Q: The target is an antibiotic biosynthesis monooxygenase from Pseudomonadota: MSAALKRPRRPRHPETDPEGGTMLGIIATLTIKPGTNAAFEETMGKLAAAVRAGEPGNKLYALHKTDDANVYVMLERYDDQAALDAHRASPHFKDLGRKLGDYLAARPQVQVMQEV

The starting nanobody, numbered sequentially along its chain, is: QVQLVESGGGLVQAGGSLRLACIASGRASKPFAMAWFRQAPGKEREFVAAIGLFDDETYYGESVKGRFTISRDNAKNTVYLQMNRLKPEDTAVYFCAASDVITDQFTEPSDYDFWGQGTQVTVSS

Backbone model:
């Protein structure tokens, strides 16, 4: 078993986060099918607008190009785990997730970080 | 619209094995994740195992790790749960679940919108 290469879903940890006062940061790396860039960016722009309108606990939600034309990075910030949980449960996030199958070439790679 | 049909449940003695199967069907959809959950009487639904469909990456609940194996066929319409070294505490209704939403989240019931009716597994002591 290669536990170092598999990242099981972390337990929700509000009960185990002793200092809990700092924001969460997220880097999400999205690899897309070649040629789907314009449609992907339009879809992500609609998601970002929905996040801004509907998620007061989100403080950053911005898609970035990288040096690889088929790879994007989403940078995100949330007040706390509850805000991140709300984002992941939201209808607008789930609606986006259903459309992403048209664009993604690989599973999203997500790193959750705690601000110092 | 994804339909999920479970099979393979039943009664087995402790230490025995069972293999559950879940067949996904519907509008040409291929779920992006499939999972097994279980629910014993009076308890909350518990995550058992999941498989992600881009790379067949597998995830297991701590209580079953090392004893249960999730897998799928090459057509990716059927997911299996091989359950070995069964214990009486494994007695539960086992539910197949699927998501058509791409995400990195696999272990909560709220991650899945489609559910089978469940199949009973009973492990006698």
């Amino acid at each position: 078993m290669s536990a170092a290469l598999k990242r099981p879903r972390r337990p929700r940890h509000p009960e185990t986060d002793p200092e809990g006062g700092t924001m969460l940061g997220i880097i999400a790396t999205l690899t897309i099918k070649p040629g789907t860039n314009a449609a992907f960016e339009e879809t992500m722009g609609k998601l970002a607008a929905a996040v801004r309108a509907g998620e007061p606990g989100n403080k950053l939600y911005a898609l970035h190009k990288t040096d690889d034309a088929n790879v994007y990075v989403m940078l995100e910030r949330y007040d706390d785990q509850a805000a991140l949980d709300a984002h992941r449960a939201s209808p607008h996030f789930k609606d986006l997730g259903r459309k992403l199958g048209d664009y993604l070439a690989a599973r999203p790679q997500v790193q959750v970080m705690q601000e110092v | 619209q994804v339909q999920l049909v479970e099979s393979g449940g039943g009664l087995v003695q402790a230490g025995g094995s069972l293999r559950l199967a879940c067949i996904a069907s519907g509008r040409a959809s291929k779920p992006f994740a499939m999972a097994w959950f279980r629910q014993a009487p009076g308890k909350e639904r518990e995550f058992v195992a999941a498989i992600g469909l881009f790379d067949d990456e597998t995830y297991y609940g701590e209580s079953v790790k090392g004893r249960f194996t999730i897998s799928r066929d090459n057509a990716k319409n059927t997911v299996y749960l091989q359950m070995n070294r069964l214990k009486p505490e494994d007695t539960a209704v086992y539910f197949c679940a699927a998501s058509d939403v791409i995400t990195d989240q696999f272990t909560e019931p709220s991650d899945y919108d489609f559910w089978g009716q469940g199949t009973q597994v009973t492990v006698s002591s």

A: Every structure and binding outcome here is computed, and none comes from measurement.

Q: What happens when the nanobody takes Phe54 to Tyr, Asp55 to Asn, Tyr59 to His and Ser110 to Asp?

A: Predicted affinity falls, and no reliable pose emerges. In CDR2, Phe54 lies along target residues Leu104 to Arg107, while Asp55 forms a salt bridge with that arginine. Neutral Asn gives up the charge pairing, which may contribute. The starting design remains the template, the best so far on which each trial builds.

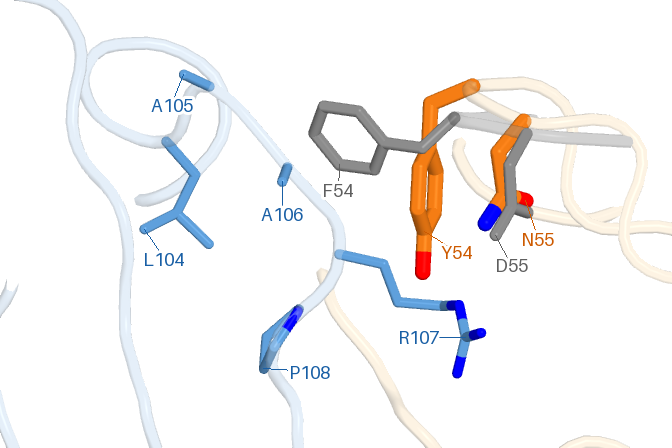
Phe54 to Tyr and Asp55 to Asn, overlaid on the earlier pose near target residues Leu104 to Pro108, with old side chains gray, new ones orange and the target's blue. The close-ups each come from a single predicted structure, whose polar contacts are dashed; the text follows the consensus of the predictions, so the two can differ.

Q: What about Phe54 to Trp, Thr103 to Gly and Phe106 to Tyr?

A: Computed binding goes down, with the placement uncertain. Trp may be too bulky for Phe54's spot beside the target's Leu104 and Ala106. Thr103 has no steady contact to lose, though Gly could loosen CDR3. The template stays.

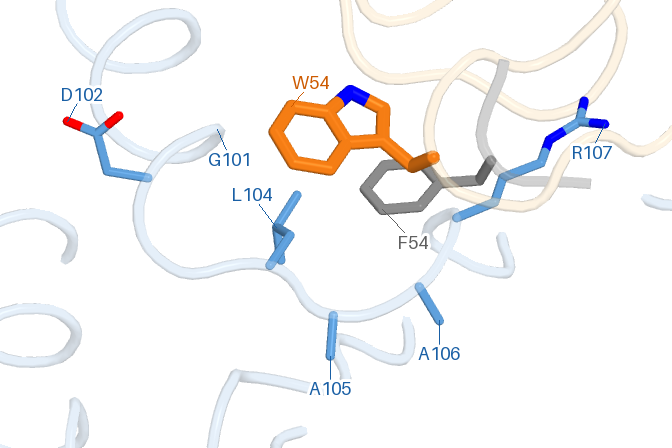
Phe54 to Trp beside target residues Leu104 to Arg107.

Q: And Gly52 to Phe, Ile102 to Val and Gln105 to Val?

A: These are predicted to boost binding, and become the template. The pose shifts, and Phe52 in CDR2 packs against the target's Arg107, where Gly made no steady contact. In CDR3, Val102 keeps Ile's backbone hydrogen bond to the target's Gly97 and its nonpolar contacts with Leu100, Leu104 and Pro108. Val105 still rests on the target's Arg88, without Gln's hydrogen bond. An aromatic ring suits arginine's flat end, so Phe52 plausibly helps, but its share is not isolated.

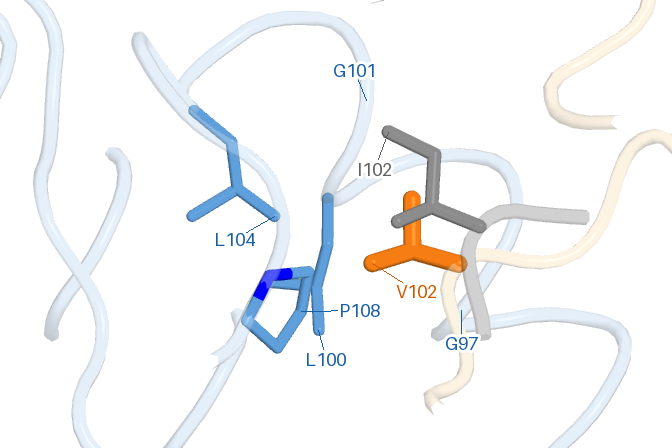
Ile102 to Val among the target's Gly97, Leu100, Leu104 and Pro108.

Q: How do Asp55 to Ile, Tyr59 to Asp, Asp100 to Trp and Asp104 to Leu fare?

A: Predicted affinity falls sharply, and no pose is trustworthy. The template's Asp55, Asp100 and Asp104 pair with the target's Arg107, Arg98 and Arg88, respectively. Hydrophobic replacements cannot form those salt bridges, and losing them together probably hurts.

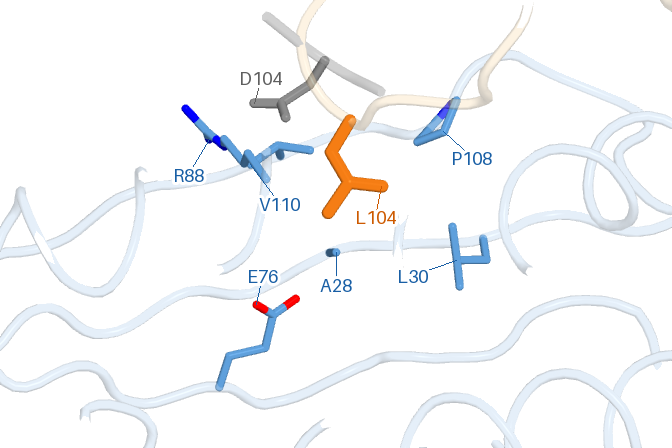
Asp104 to Leu near the target's Arg88, Pro108 and Val110.

Q: What follows from Phe32 to Asp, Phe54 to Ile, Val102 to Ala and Asp104 to Trp?

A: Computed binding drops steeply, leaving no dependable pose. Phe32 in CDR1 loses the ring that now lies against the target's Arg107, and Ala102 offers less surface to the target's Leu100, Leu104 and Pro108. Trp104 also cannot pair with the target's Arg88. Any of these could matter.

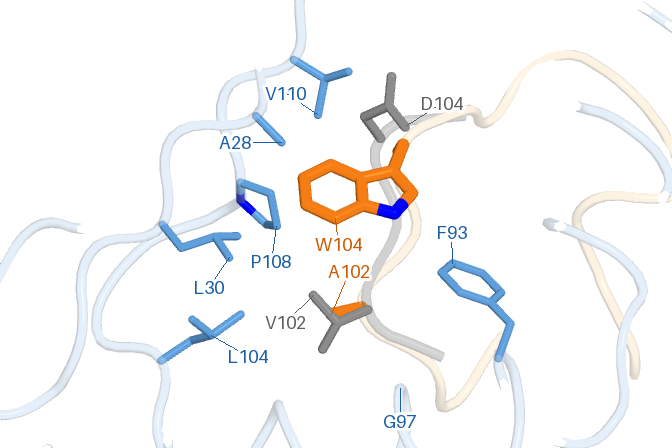
Asp104 to Trp and Val102 to Ala, overlaid on the earlier pose near the target's Gly97, Leu104, Pro108 and Val110.

Q: What about Phe54 to Leu, Tyr59 to Arg, Ser99 to Thr and Asp100 to Tyr?

A: Predicted affinity rises, making this the template. The contacts do not explain why. Leu54 retains only the target's Ala106, and Arg59 trades a hydrogen bond with the target's Arg107 for a nearby like charge. Thr99 makes no steady contact, and Tyr100 merely grazes the target's Gly97 and Arg98, without Asp's salt bridge. The nanobody's Glu57 gains packing on Arg107, but its Asp113 loses a salt bridge to the target's Lys94.

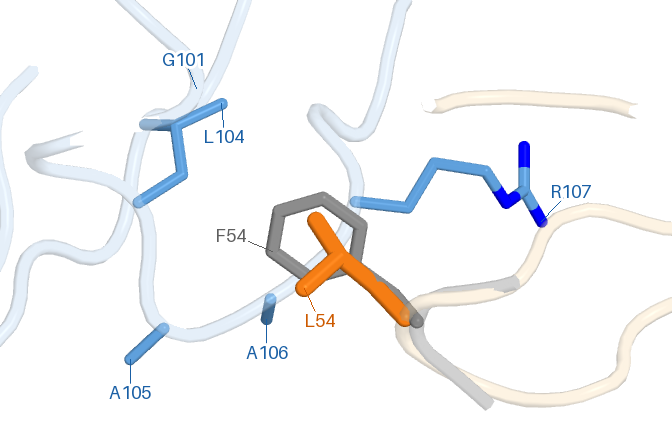
Phe54 to Leu beside target residues Leu104 to Arg107.

Q: And Pro31 to Leu, Asp56 to Gly, Phe106 to Val and Glu108 to Gln?

A: Computed binding goes up, and all four enter the template. None of the new residues touches the target steadily, and of the old ones only Phe106 brushed it, at Met1. Elsewhere, the nanobody's Lys30 gains a salt bridge with the target's Asp102, and its Tyr100 settles against the target's Arg98. The benefit may therefore be indirect, through loop shape.

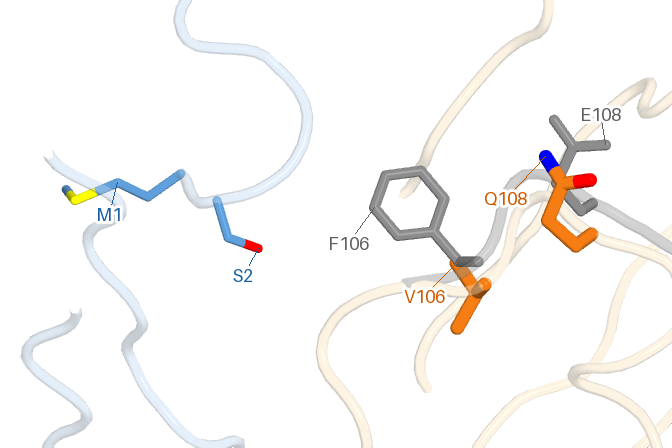
Phe106 to Val and Glu108 to Gln, with the target's Met1 and Ser2.

Q: What comes of Phe52 to Leu, Glu57 to Arg and Ser110 to Ala?

A: They are predicted to diminish binding greatly, and the pose becomes uncertain. Phe52 and Glu57 both lie against the target's Arg107. Removing the ring and adding a positive charge beside the nanobody's Arg59 probably makes that site less welcoming to an arginine.

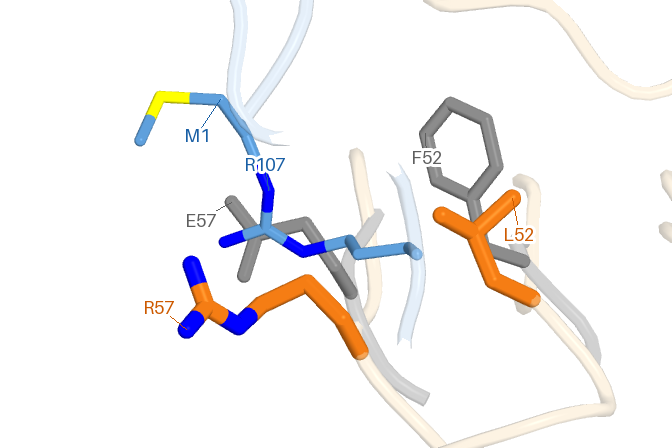
Glu57 to Arg and Phe52 to Leu, with the target's Met1 and Arg107.

Q: What about Tyr100 to Phe, Val102 to Gly, Ser110 to Thr and Asp113 to Asn?

A: Predicted affinity plunges, with no convincing pose. Gly102 has no side chain to cover the target's Leu100, Leu104 and Pro108, and Asn113 lacks the charge that Asp in CDR3 pairs with the target's Arg98. Both seem likelier causes than the two milder replacements.

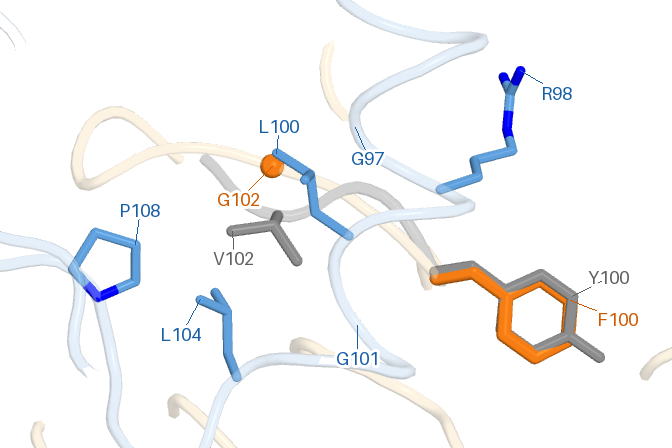
Val102 to Gly and Tyr100 to Phe, overlaid on the earlier pose near the target's Arg98, Leu100, Leu104 and Pro108.

Q: How about Phe32 to Val, Val102 to Ile, Val105 to Ile and Asp113 to Arg?

A: Computed binding goes far down, without a credible placement. Ile102 made the same contacts as Val in the starting design, so suspicion falls elsewhere. Arg113 could repel the target's Arg98, and Val32 may not reach the target's Pro108, where Phe32 now rests.

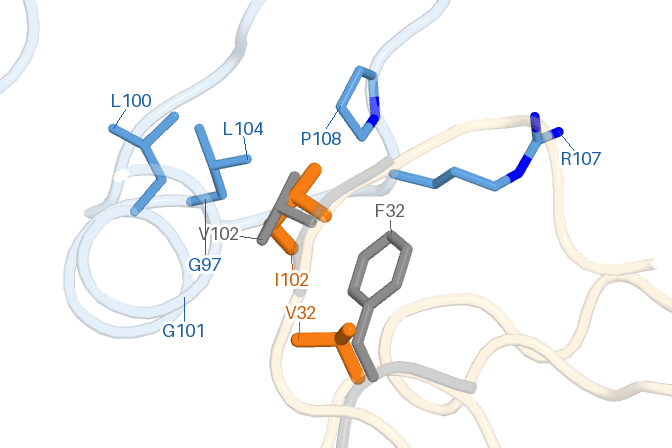
Val102 to Ile and Phe32 to Val near the target's Leu100, Leu104 and Pro108.

Q: And Val101 to Met, Val102 to Pro, Asp104 to Glu and Ser110 to Leu?

A: This set is predicted to diminish binding markedly. Pro102, which has no backbone NH, loses the hydrogen bond to the target's Gly97, along with packing on Leu100 and Pro108. Met101 reaches the target's Phe93 but leaves Arg98, while the nanobody's Thr103 loses Phe93. Glu104 pairs with the target's Arg107 instead of Arg88, and Leu110 lacks Ser's backbone hydrogen bond to the target's Lys94. CDR3 appears to lose its close fit.

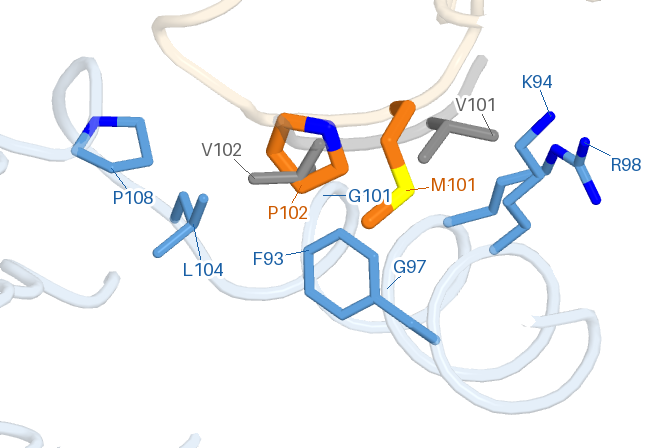
Val102 to Pro and Val101 to Met near the target's Phe93, Gly97 and Leu104.

Q: What do Phe32 to Met, Asp104 to Leu, Ser110 to Thr and Asp113 to Phe do?

A: Predicted affinity falls a long way, and the pose is unresolved. Asp104 and Asp113 can no longer offer negative charges to the target's Arg88 and Arg98 once replaced. Greasy side chains likely compensate those arginines poorly.

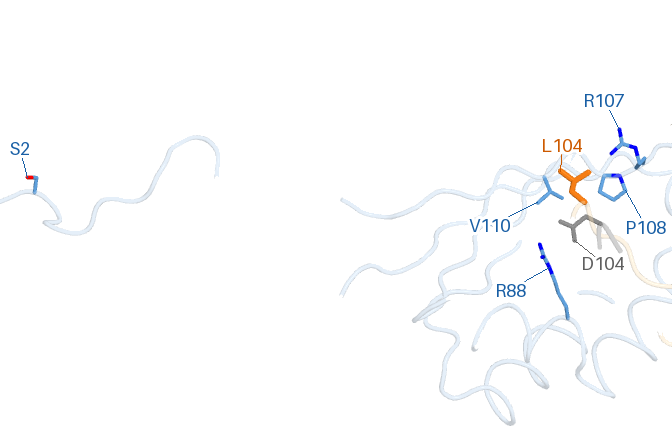
Asp104 to Leu near the target's Arg88, Arg107 and Val110.

Q: What about Phe52 to Leu, Arg59 to Leu, Val101 to Ser and Asp104 to Asn?

A: Computed binding sinks heavily, with no reliable pose. Small, polar Ser may not replace Val101's packing along the target's Lys94, Gly97 and Arg98. Asn104 keeps Asp's shape but not its charge for the target's Arg88. Removing the like charge at nanobody position 59 does not rescue the set.

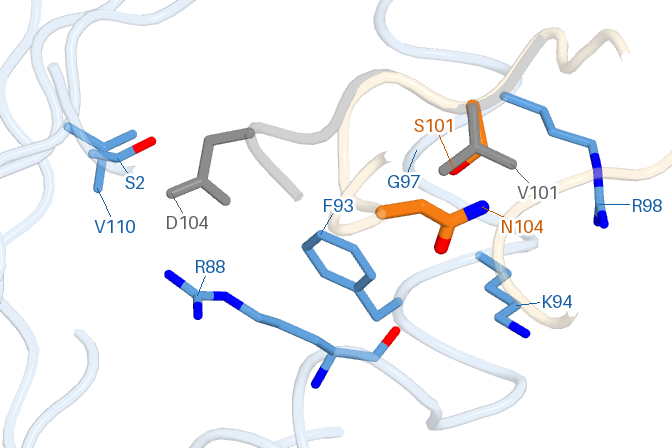
Asp104 to Asn and Val101 to Ser, overlaid on the earlier pose near the target's Arg88, Lys94, Gly97 and Arg98.

Q: And Phe32 to Asp, Phe52 to Ile and Ser110 to Arg?

A: The three are predicted to diminish binding severely, and the placement is doubtful. They remove the rings resting on the target's Pro108 and Arg107, and bring a positive charge near its Lys94. Lost packing and repulsion are both plausible.

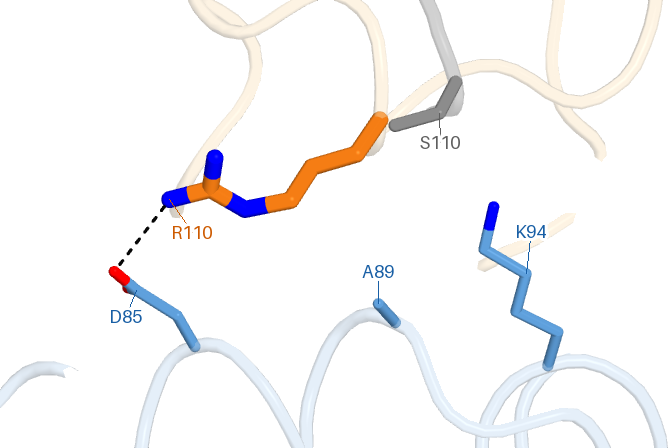
Ser110 to Arg near the target's Asp85, Ala89 and Lys94.

Q: How do Phe52 to Leu, Leu54 to Val, Arg59 to Glu and Asp104 to Ser fare?

A: Predicted affinity falls substantially. Leu52 still touches the target's Arg107, and Glu59 and Glu57 gain salt bridges to it, but the nanobody's Asp55 loses its own. Ser104 gives up the target's Arg88 for Pro108 and a backbone hydrogen bond to Arg107. Val54 hardly reaches the target, and Phe32 comes off the target's Pro108. Extra charge pairs apparently cannot offset these losses.

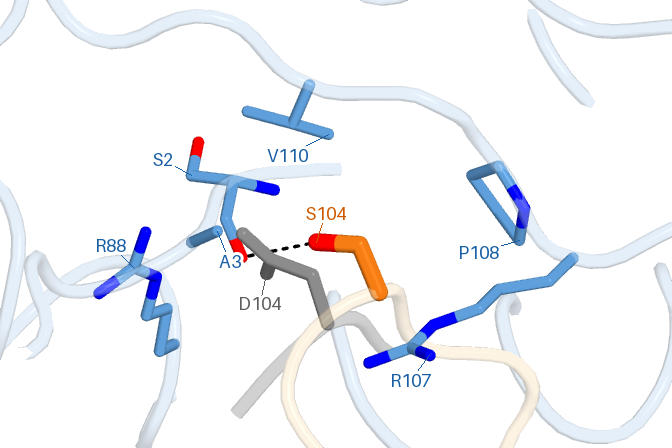
Asp104 to Ser near the target's Arg88, Arg107, Pro108 and Val110.

Q: What about Phe52 to Gly, Leu53 to Tyr, Tyr100 to Asp and Val102 to Trp?

A: Computed binding goes down sharply, and the pose shifts. Asp100 restores a salt bridge to the target's Arg98, but Gly52 only skims its Arg107, and Tyr53 makes no steady contact. Trp102 keeps the bond to the target's Gly97 yet leaves Leu100 and Pro108, suggesting it is too large. The nanobody's Lys30, Phe32 and Asp55 also lose contacts.

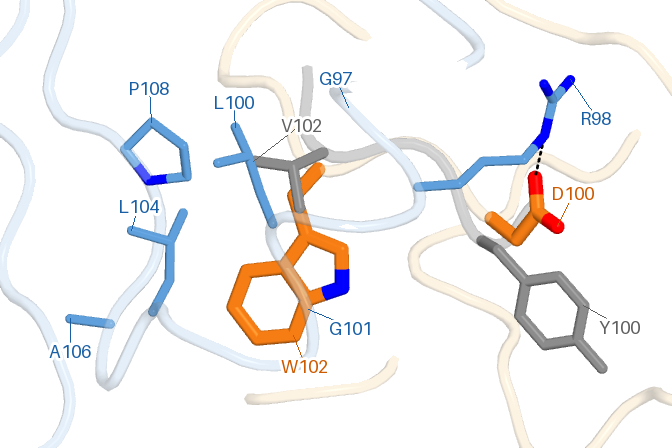
Val102 to Trp and Tyr100 to Asp near the target's Gly97, Arg98, Gly101 and Leu104.

Q: And Phe52 to Gln, Val101 to Tyr, Ser110 to Lys and Asp113 to Glu?

A: Predicted affinity drops greatly, and no pose is dependable. Tyr101 may crowd the target helix around Gly97, Lys110 could repel the target's Lys94, and Gln52 offers no ring to its Arg107. Glu113 preserves the charge, but its effect cannot be separated.

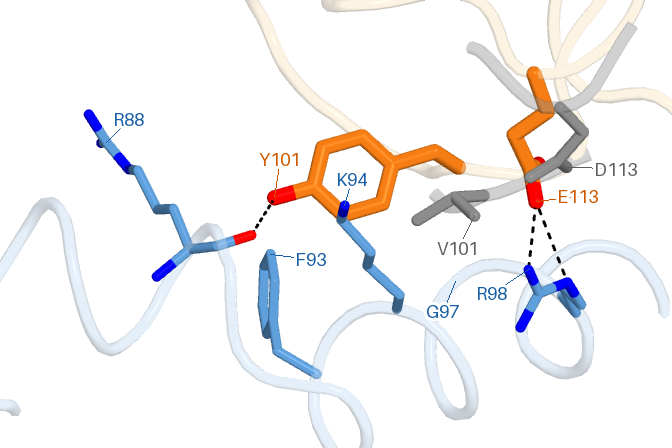
Val101 to Tyr and Asp113 to Glu near the target's Lys94, Gly97 and Arg98.

Q: Which design is best overall?

A: The template from the seventh trial, which carries the third and sixth trials' replacements too. Its predicted binding is far better than the start's, with moderate confidence in the interface. Its sequence is: QVQLVESGGGLVQAGGSLRLACIASGRASKLFAMAWFRQAPGKEREFVAAIFLLDGETRYGESVKGRFTISRDNAKNTVYLQMNRLKPEDTAVYFCAATYVVTDVVTQPSDYDFWGQGTQVTVSS

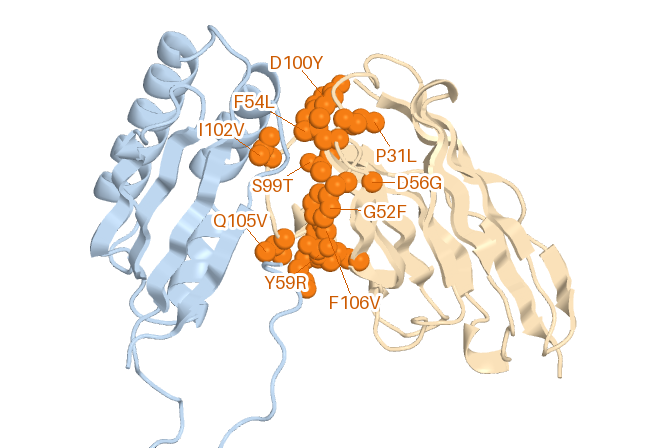
The whole final complex, with the target pale blue, the nanobody pale orange and side chains that differ from the start as orange spheres.

Q: What does this target want from a binder?

A: The predictions favor a compact hydrophobic CDR3 core. The nanobody's Val101 lies along the target's helix, and Val102 bonds to its Gly97 backbone while covering Leu100, Leu104 and Pro108. Around this core, they favor acids at nanobody positions 55, 104 and 113 for the target's Arg107, Arg88 and Arg98, and Lys30 for its Asp102. They also favor Phe52 against the target's Arg107 and Phe32 against its Pro108, with a small Ser110 beside its Lys94.

Variants fare poorly in the predictions when they remove those rings or acids, put Gly, Ala, Pro or Trp at nanobody position 102, or add positive charge at 57, 110 or 113. Charge alone is an incomplete guide, since the best design tolerates Arg59 and does without Asp100. Because replacements always come in groups, each single-position preference remains an inference.